Substitutions in an antibody against a bacterial PDZ domain-containing protein

The target was a PDZ domain-containing protein from Alphaproteobacteria.

Target sequence: MAPPGGAPAPVSAAAPAAAAPTGPVVDPKRLMAQASLRPRMDGLRIKGFTLAARGDGAALRAAGLQSGDVILAVNGAELNSLQGLSQLSGELSGSSAAEIRFERNGQVQTTTIRTGP

Starting antibody Fv, numbered sequentially along each chain: VH: EVQLVESGGGLVQPGGSLRLSCAASGFTFSNYAMTWVRQAPGKGLEWIGYIDTDDGSTYYASWAKSRSTISRDTSKNTVYLQMGSLRAEDMAVYYCARFFPFDEYLIYAWGQGTTVTVSS VL: AIRMTQSPSSFSASTGDRVTITCQASESIRSYLSWYQQKPGKAPKLLIYYTSLLQSGVPSRFSGSGSGTDFTLTISSLQPEDFATYYCAQGYSSSSDPVVFGGGTKVEIK

The two are predicted to dock like this:
């Protein structure tokens, strides 16, 4: 939802609204087709899902992701079960942007995937 | 809800072929890999192969590779299995199934199956 | 290719029994082992994935354990609806056949 009003009032001291997505628009159908996710296990519990690219991987690269990334959360919801993968699928196909928290080389990072105009 | 409806089973003669269809609904077809599994009467489950519904890439069990073709029609949300040179051991219930999202090994949903009988 | 061996192939049990079914892979599949239940005339359904995680709606009397090559499905107190055939399946993608089922274990009423 875009905020109401068109006044160009400066924002003073208030935190900005959620950051607009950056980067190219990625086709969510291609993105989901190019991603294979296998659980990263911590003992008997799932602690994220390791991404492997399928096909040419172009949609994943456009989203700022690569093979070896461990996907931890979508839009703040932790991915610790197969139901979490269904939620990820739904967020990618049902919204114009999705925030992904992931781990790369031991470092937690975020990217916002723009999936629509 | 996810629904998978197989059709095309029936009686075939030895040396003949089968052509099975699996109509899918309740999900975005191109987002999931789909698979065929069969079960001869009184026997266990036997994996045949799978298809990536987005680009049409297929993978087959070693025993099925020479006689089987899995294909899809994205405009109809349908997966097909063709198998030739049928023999008595090909008599089975043939299941269509869909994997979990982002997955090629965990089967989320199975169809009801369609029965192929090979006459003797 | 990876072979999956289930034992026993069948056995009889009574309601209330503790039931143990084993599955052995010919090489390590880490924890990529699932269990399916099939009742007569029905399609299989997923019970357990990644060795020990219960699929939604599966009763807690079912449990799975193991790693590497040796895996176990346990039903702590058999119920009338549990008389069925159980299949393990491996999903470790290092082989030419990415989905391989075990031969099945039929649990029959005594």
């Amino acid at each position: 939802m875009a905020p109401p009003g068109g006044a160009p009032a400066p924002v003073s001291a208030a935190a900005p609204a959620a950051a607009a997505p950056t980067g190219p628009v990625v086709d969510p159908k291609r993105l989901m087709a190019q991603a294979s996710l296998r659980p990263r296990m911590d003992g008997l519990r799932i602690k994220g899902f390791t991404l492997a690219a399928r096909g040419d991987g172009a949609a994943l690269r456009a989203a700022g992701l690569q093979s070896g990334d461990v996907i931890l959360a979508v839009n703040g919801a932790e991915l610790n079960s197969l139901q979490g993968l269904s939620q990820l699928s739904g967020e990618l196909s049902g919204s114009s942007a999705a925030e992904i928290r992931f781990e790369r080389n031991g470092q937690v990072q975020t990217t916002t995937i723009r999936t629509g105009p | 809800e996810v629904q998978l409806v197989e059709s095309g089973g029936g009686l075939v003669q030895p040396g003949g072929s089968l052509r099975l269809s699996c109509a899918a609904s309740g999900f975005t077809f191109s987002n999931y890999a789909m698979t065929w599994v069969r079960q001869a009467p009184g026997k266990g489950l036997e994996w045949i192969g799978y298809i990536d519904t987005d680009d049409g890439s297929t993978y087959y069990a070693s025993w099925a590779k020479s006689r089987s073709t899995i294909s899809r029609d994205t405009s109809k949300n349908t997966v097909y299995l063709q198998m030739g040179s049928l023999r008595a051991e090909d008599m089975a219930v043939y299941y269509c199934a869909r994997f979990f999202p982002f997955d090629e090994y965990l089967i989320y949903a199975w169809g009801q199956g369609t029965t192929v009988t090979v006459s003797s | 290719a990876i072979r999956m061996t289930q034992s026993p192939s069948s056995f009889s049990a009574s309601t209330g029994d503790r039931v143990t079914i084993t599955c052995q892979a010919s090489e390590s599949i880490r924890s990529y082992l699932s269990w399916y239940q099939q009742k007569p005339g029905k399609a299989p359904k997923l019970l357990i994935y990644y060795t020990s995680l219960l699929q939604s709606g599966v009763p807690s009397r079912f449990s799975g354990s193991g790693s590497g090559t040796d895996f176990t499905l346990t039903i702590s107190s058999l119920q009338p609806e549990d008389f069925a055939t159980y299949y393990c399946a491996q999903g470790y993608s290092s082989s030419s056949d990415p989905v391989v089922f075990g031969g099945g274990t039929k649990v029959e009423i005594k």

Every structure here is a computed model, and every outcome a prediction rather than a measurement.

The first variant made the heavy-chain substitution F102M. F102 nestled among target M32, A35, L37, L85, L88 and S89, and its backbone hydrogen-bonded to that of L37. The variant ranked far worse than the starting design and could not be placed reliably on the target. Flexible methionine may be a poor replacement for a rigid ring in this hydrophobic pocket.

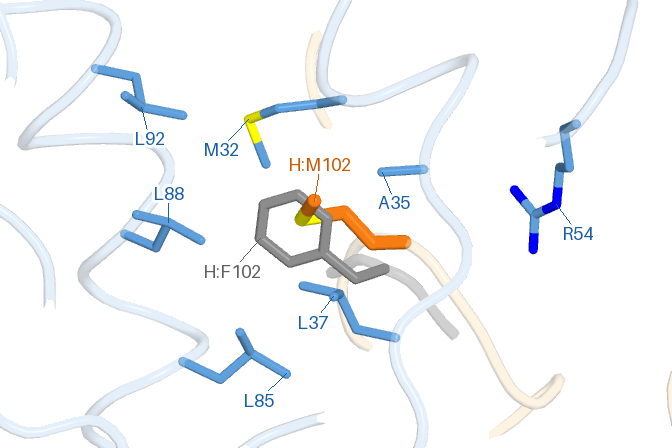
Heavy-chain F102M with target M32, L37, L85 and L88, the old side chain gray, the new one orange and the target blue. Each close-up shows one of several predicted models, with close polar atoms joined by dashes; the discussion ignores those that don't recur across predictions.

Heavy-chain D52R replaced an aspartate that grazed target A33. It came out ahead in the prediction and became the current lead. The contacts did not explain why, since the arginine lay near target R54, a like charge.

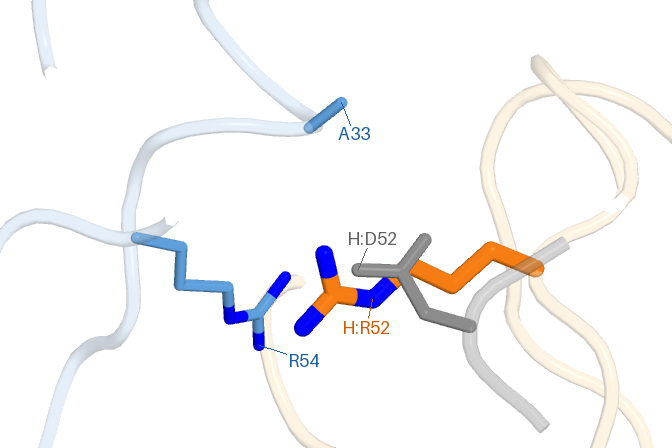
Heavy-chain D52R with target A33 and R54.

Heavy-chain Y105N was paired with light-chain S93A. The tyrosine rested against target R38, which the serine only brushed. The ranking hardly moved, and neither substitution was kept. N105 touched R38 lightly and A93 had no lasting contact, suggesting that the original contacts contributed little.

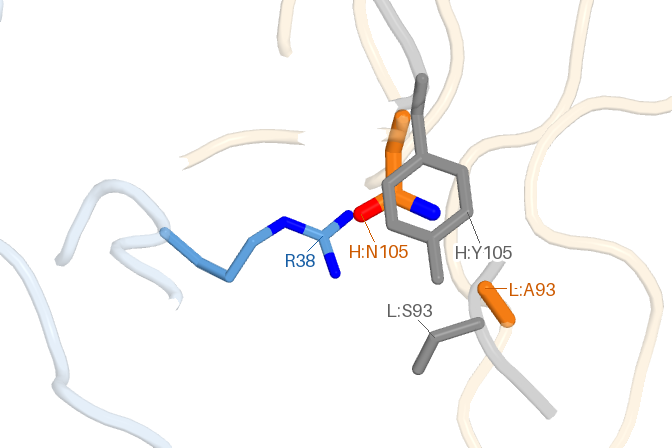
Heavy-chain Y105N and light-chain S93A with target R38.

Next came heavy-chain T53N and D54G. T53 had no consistent target contact, while D54 lay against target A33. This variant ranked better and became the current lead. N53 now met A33 as G54 drew away. That exchange may have improved the loop's fit, though neither substitution was tested alone.

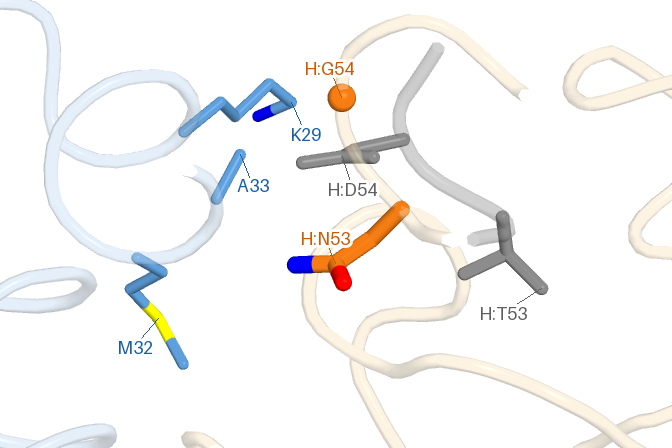
Heavy-chain T53N and D54G with target K29, M32 and A33.

Heavy-chain N31F was combined with light-chain L53R. N31 contacted target M32 and hydrogen-bonded to target S93, while L53 leaned on target I46. The variant ranked level with the current lead and was dropped. F31 spread across target P28, K29, M32 and S93 without the hydrogen bond. R53 retained I46 and bonded to the target backbone at L44 and N80, but light-chain Y50 lost target M41. Gains and losses may have canceled.

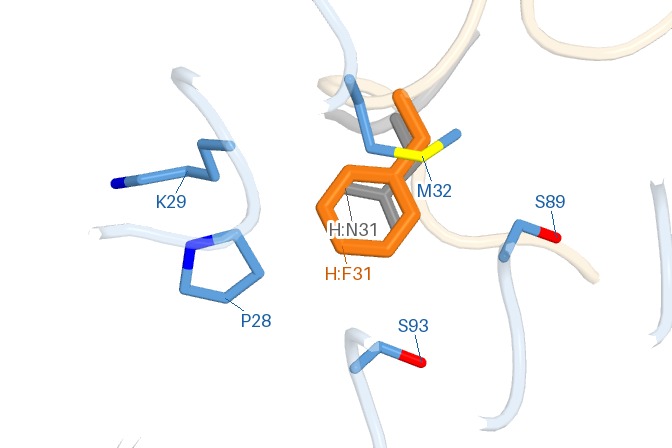
Heavy-chain N31F with target P28, K29, M32, S89 and S93.

Heavy-chain F100W enlarged a ring that sat against target L82. The prediction was essentially unchanged, so the current lead stayed. Tryptophan also contacted L82, and light-chain L53 picked up target M41. The site apparently accepted either aromatic residue.

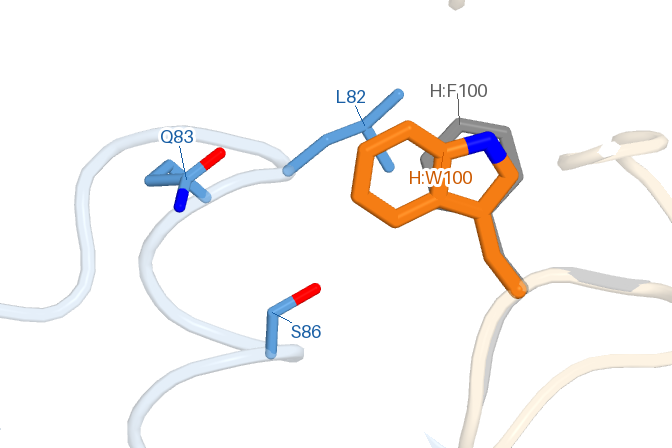
Heavy-chain F100W with target L82, Q83 and S86.

Light-chain Y49F removed the hydroxyl from a framework residue beside target L82. It was expected neither to help nor to hurt, and was set aside. F49 touched both L82 and I46. Elsewhere, heavy-chain R52 bonded to the backbone of target A33 and heavy-chain D103 formed a salt bridge with target R38, while heavy-chain S30 lost target K29. The hydroxyl seemed dispensable here.

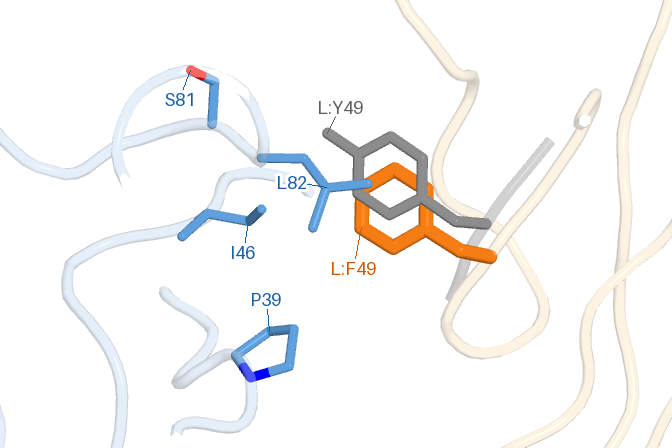
Light-chain Y49F with target P39, I46, S81 and L82.

Heavy-chain P101W and L106I were tried together. P101 lay against target L85 and S89, and L106 against target L82. The variant came out far behind in the prediction and was discarded. The antibody adopted a different pose, with W101 touching L85 and making a backbone hydrogen bond to target R54, and I106 out of regular contact. Swapping a compact, rigid proline for tryptophan may have disturbed the loop beside F102, but the pairing left that uncertain.

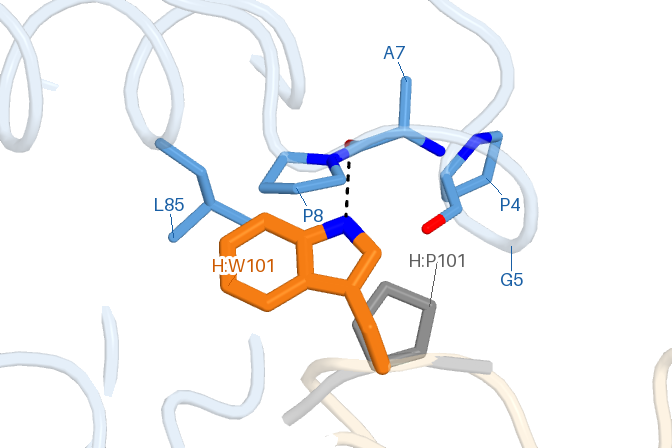
Heavy-chain P101W with target P4, G5, A7, P8 and L85, the old binder overlaid on the new pose.

Light-chain S94D added a charge at a position with no persistent target contact. It ranked about the same and was not kept. The aspartate found no partner either, which probably explains the indifference.

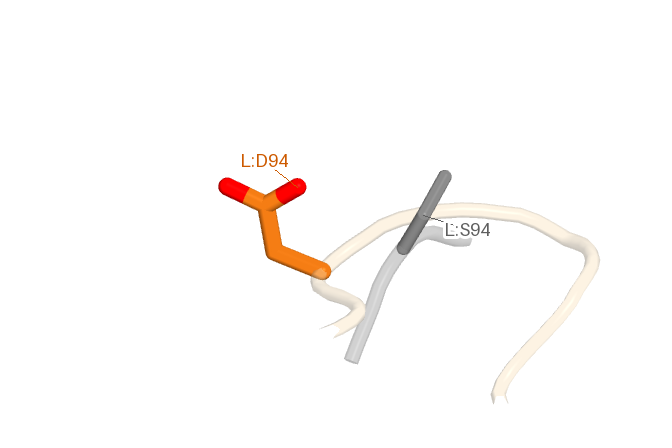
Light-chain S94D, the old binder overlaid on the new pose, with no target residue near enough to draw.

Light-chain Y92G removed a ring that skimmed target R38. Again the prediction showed little difference, and the current lead stood. Glycine lost that faint contact, so the ring had probably added little.

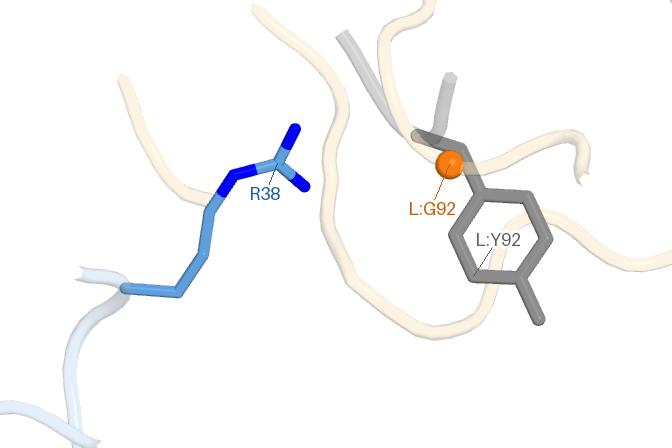
Light-chain Y92G with target R38.

The next variant combined heavy-chain G54D, F100W and E104P with light-chain S31I. G54 grazed target A33, F100 contacted target L82, E104 formed a salt bridge with target R54, and S31 had no stable contact. The set ranked better and became the current lead.

The restored D54 settled against A33, and W100 stayed on L82. P104 gave up the salt bridge and lightly touched target L82 and L85. I31 reached target M41, while light-chain Y50 moved from M41 to I46. Heavy-chain Y32 gained target M32, and light-chain Y32 gained target P39. Broader hydrophobic contact and a loop stiffened by proline could account for the gain. No single substitution could be credited, and F100W alone had been neutral.

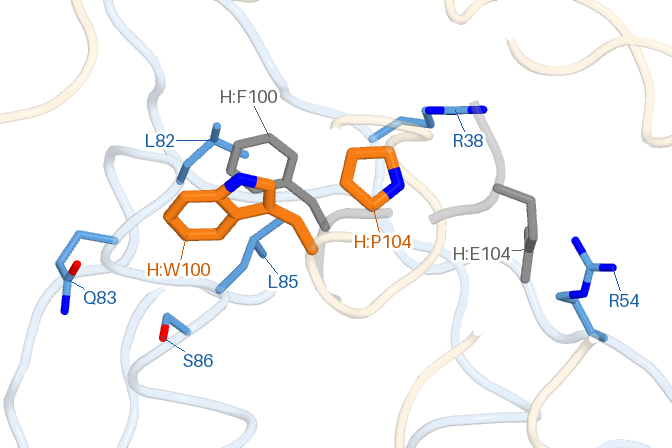
Heavy-chain F100W and E104P with target R38, R54, L82, Q83, L85 and S86.

Heavy-chain F102L changed the ring seated among target M32, A35, L37, L85, L88 and S89. It was expected to hurt badly and was rejected. Leucine kept the backbone bond to L37 but no longer reached A35 or L85. Heavy-chain P101 also lost L85, and heavy-chain Y32 lost target M32 and S89, although W100 gained contacts. Taken with methionine, this suggested that the pocket needs phenylalanine's size and shape as well as its hydrophobicity.

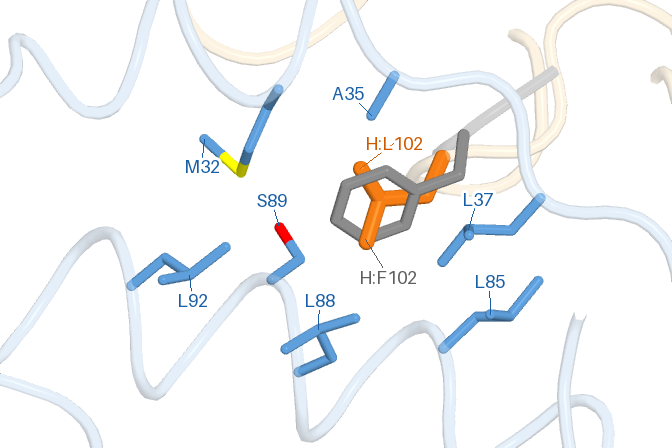
Heavy-chain F102L with target M32, A35, L37, L85, L88, S89 and L92.

Light-chain Y32W enlarged a residue lying against target R38 and P39. The variant ranked far worse, leaving the current lead in place. Tryptophan kept both contacts, but light-chain I31 lost target M41 and Y50 lost target I46, while L53 gained M41. The bulkier ring may have displaced its neighbors.

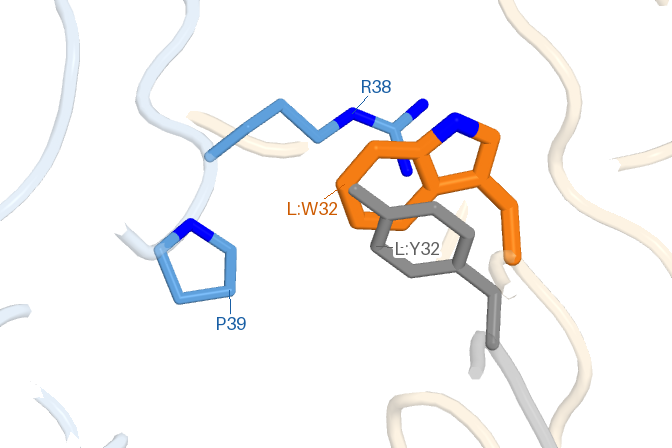
Light-chain Y32W with target R38 and P39.

Heavy-chain L106I, at a position touching target L82, was then tried alone. It came out ahead in the prediction and became the current lead. Isoleucine touched the same residue, so the contacts offered no clear reason. The result did point toward P101W as the cause of the earlier pair's setback, although the surrounding sequence had since changed.

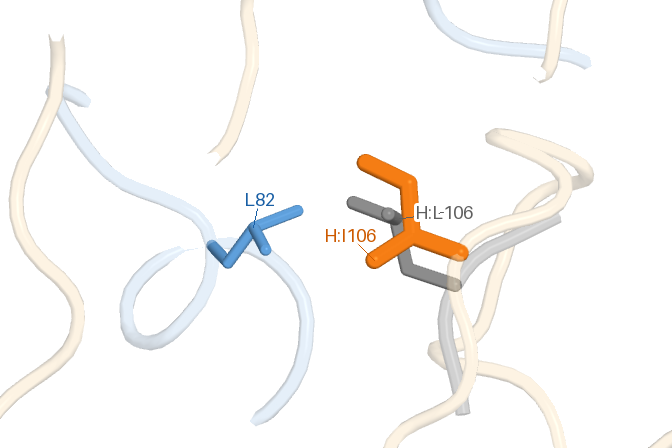
Heavy-chain L106I with target L82.

Heavy-chain P104A, I106N and Y108R were combined with light-chain Y50F. P104 and I106 both contacted target L82, Y108 brushed target S86, and Y50 lay against target P39 and I46. This variant ranked far worse and was dropped. The pose shifted, none of the new heavy-chain residues held a contact, and F50 traded I46 for L82. Heavy-chain Y32 and R52 lost hydrogen bonds to target S89 and A33, and D103 lost its salt bridge with target R54. Thinner hydrophobic cover from the heavy chain over L82 was a plausible cause, though none of these substitutions was isolated.

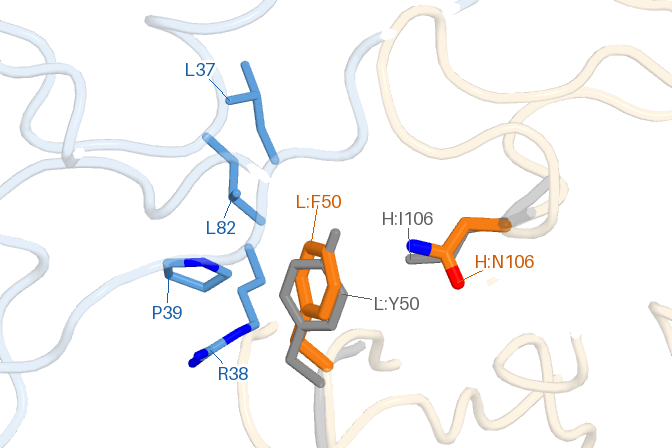
Light-chain Y50F and heavy-chain I106N with target L37, R38, P39 and L82, the old binder overlaid on the new pose.

The best design carried heavy-chain D52R, T53N, F100W, E104P and L106I with light-chain S31I, and heavy-chain position 54 had returned to aspartate. It ranked far better than the start, with a confidently predicted interface.

Final sequence: VH: EVQLVESGGGLVQPGGSLRLSCAASGFTFSNYAMTWVRQAPGKGLEWIGYIRNDDGSTYYASWAKSRSTISRDTSKNTVYLQMGSLRAEDMAVYYCARFWPFDPYIIYAWGQGTTVTVSS VL: AIRMTQSPSSFSASTGDRVTITCQASESIRIYLSWYQQKPGKAPKLLIYYTSLLQSGVPSRFSGSGSGTDFTLTISSLQPEDFATYYCAQGYSSSSDPVVFGGGTKVEIK

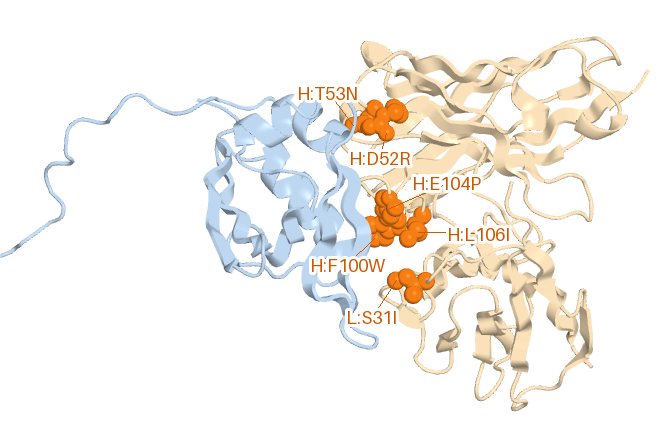
The final complex, with the target pale blue, the binder pale orange and side chains that differ from the start as orange spheres.

For this target, the predictions favor phenylalanine at heavy-chain 102, filling the pocket lined by M32, L37, L85 and L88 and pairing backbones with L37, with proline beside it at 101. They favor nonpolar cover for target L82, from an aromatic at heavy-chain 100, proline at 104 and isoleucine at 106. On the light chain, the favored design set I31, Y32 and Y50 against the target's M41, P39 and I46 patch. Polar support came from heavy-chain N31, Y32, R52 and D103, bonding to target S93, S89, the A33 backbone and R54 respectively. Changes at light-chain 92 to 94 made little predicted difference. The predictions argue against methionine or leucine at heavy-chain 102 and tryptophan at light-chain 32, and more tentatively against bulk at heavy-chain 101 or a polar residue at heavy-chain 106.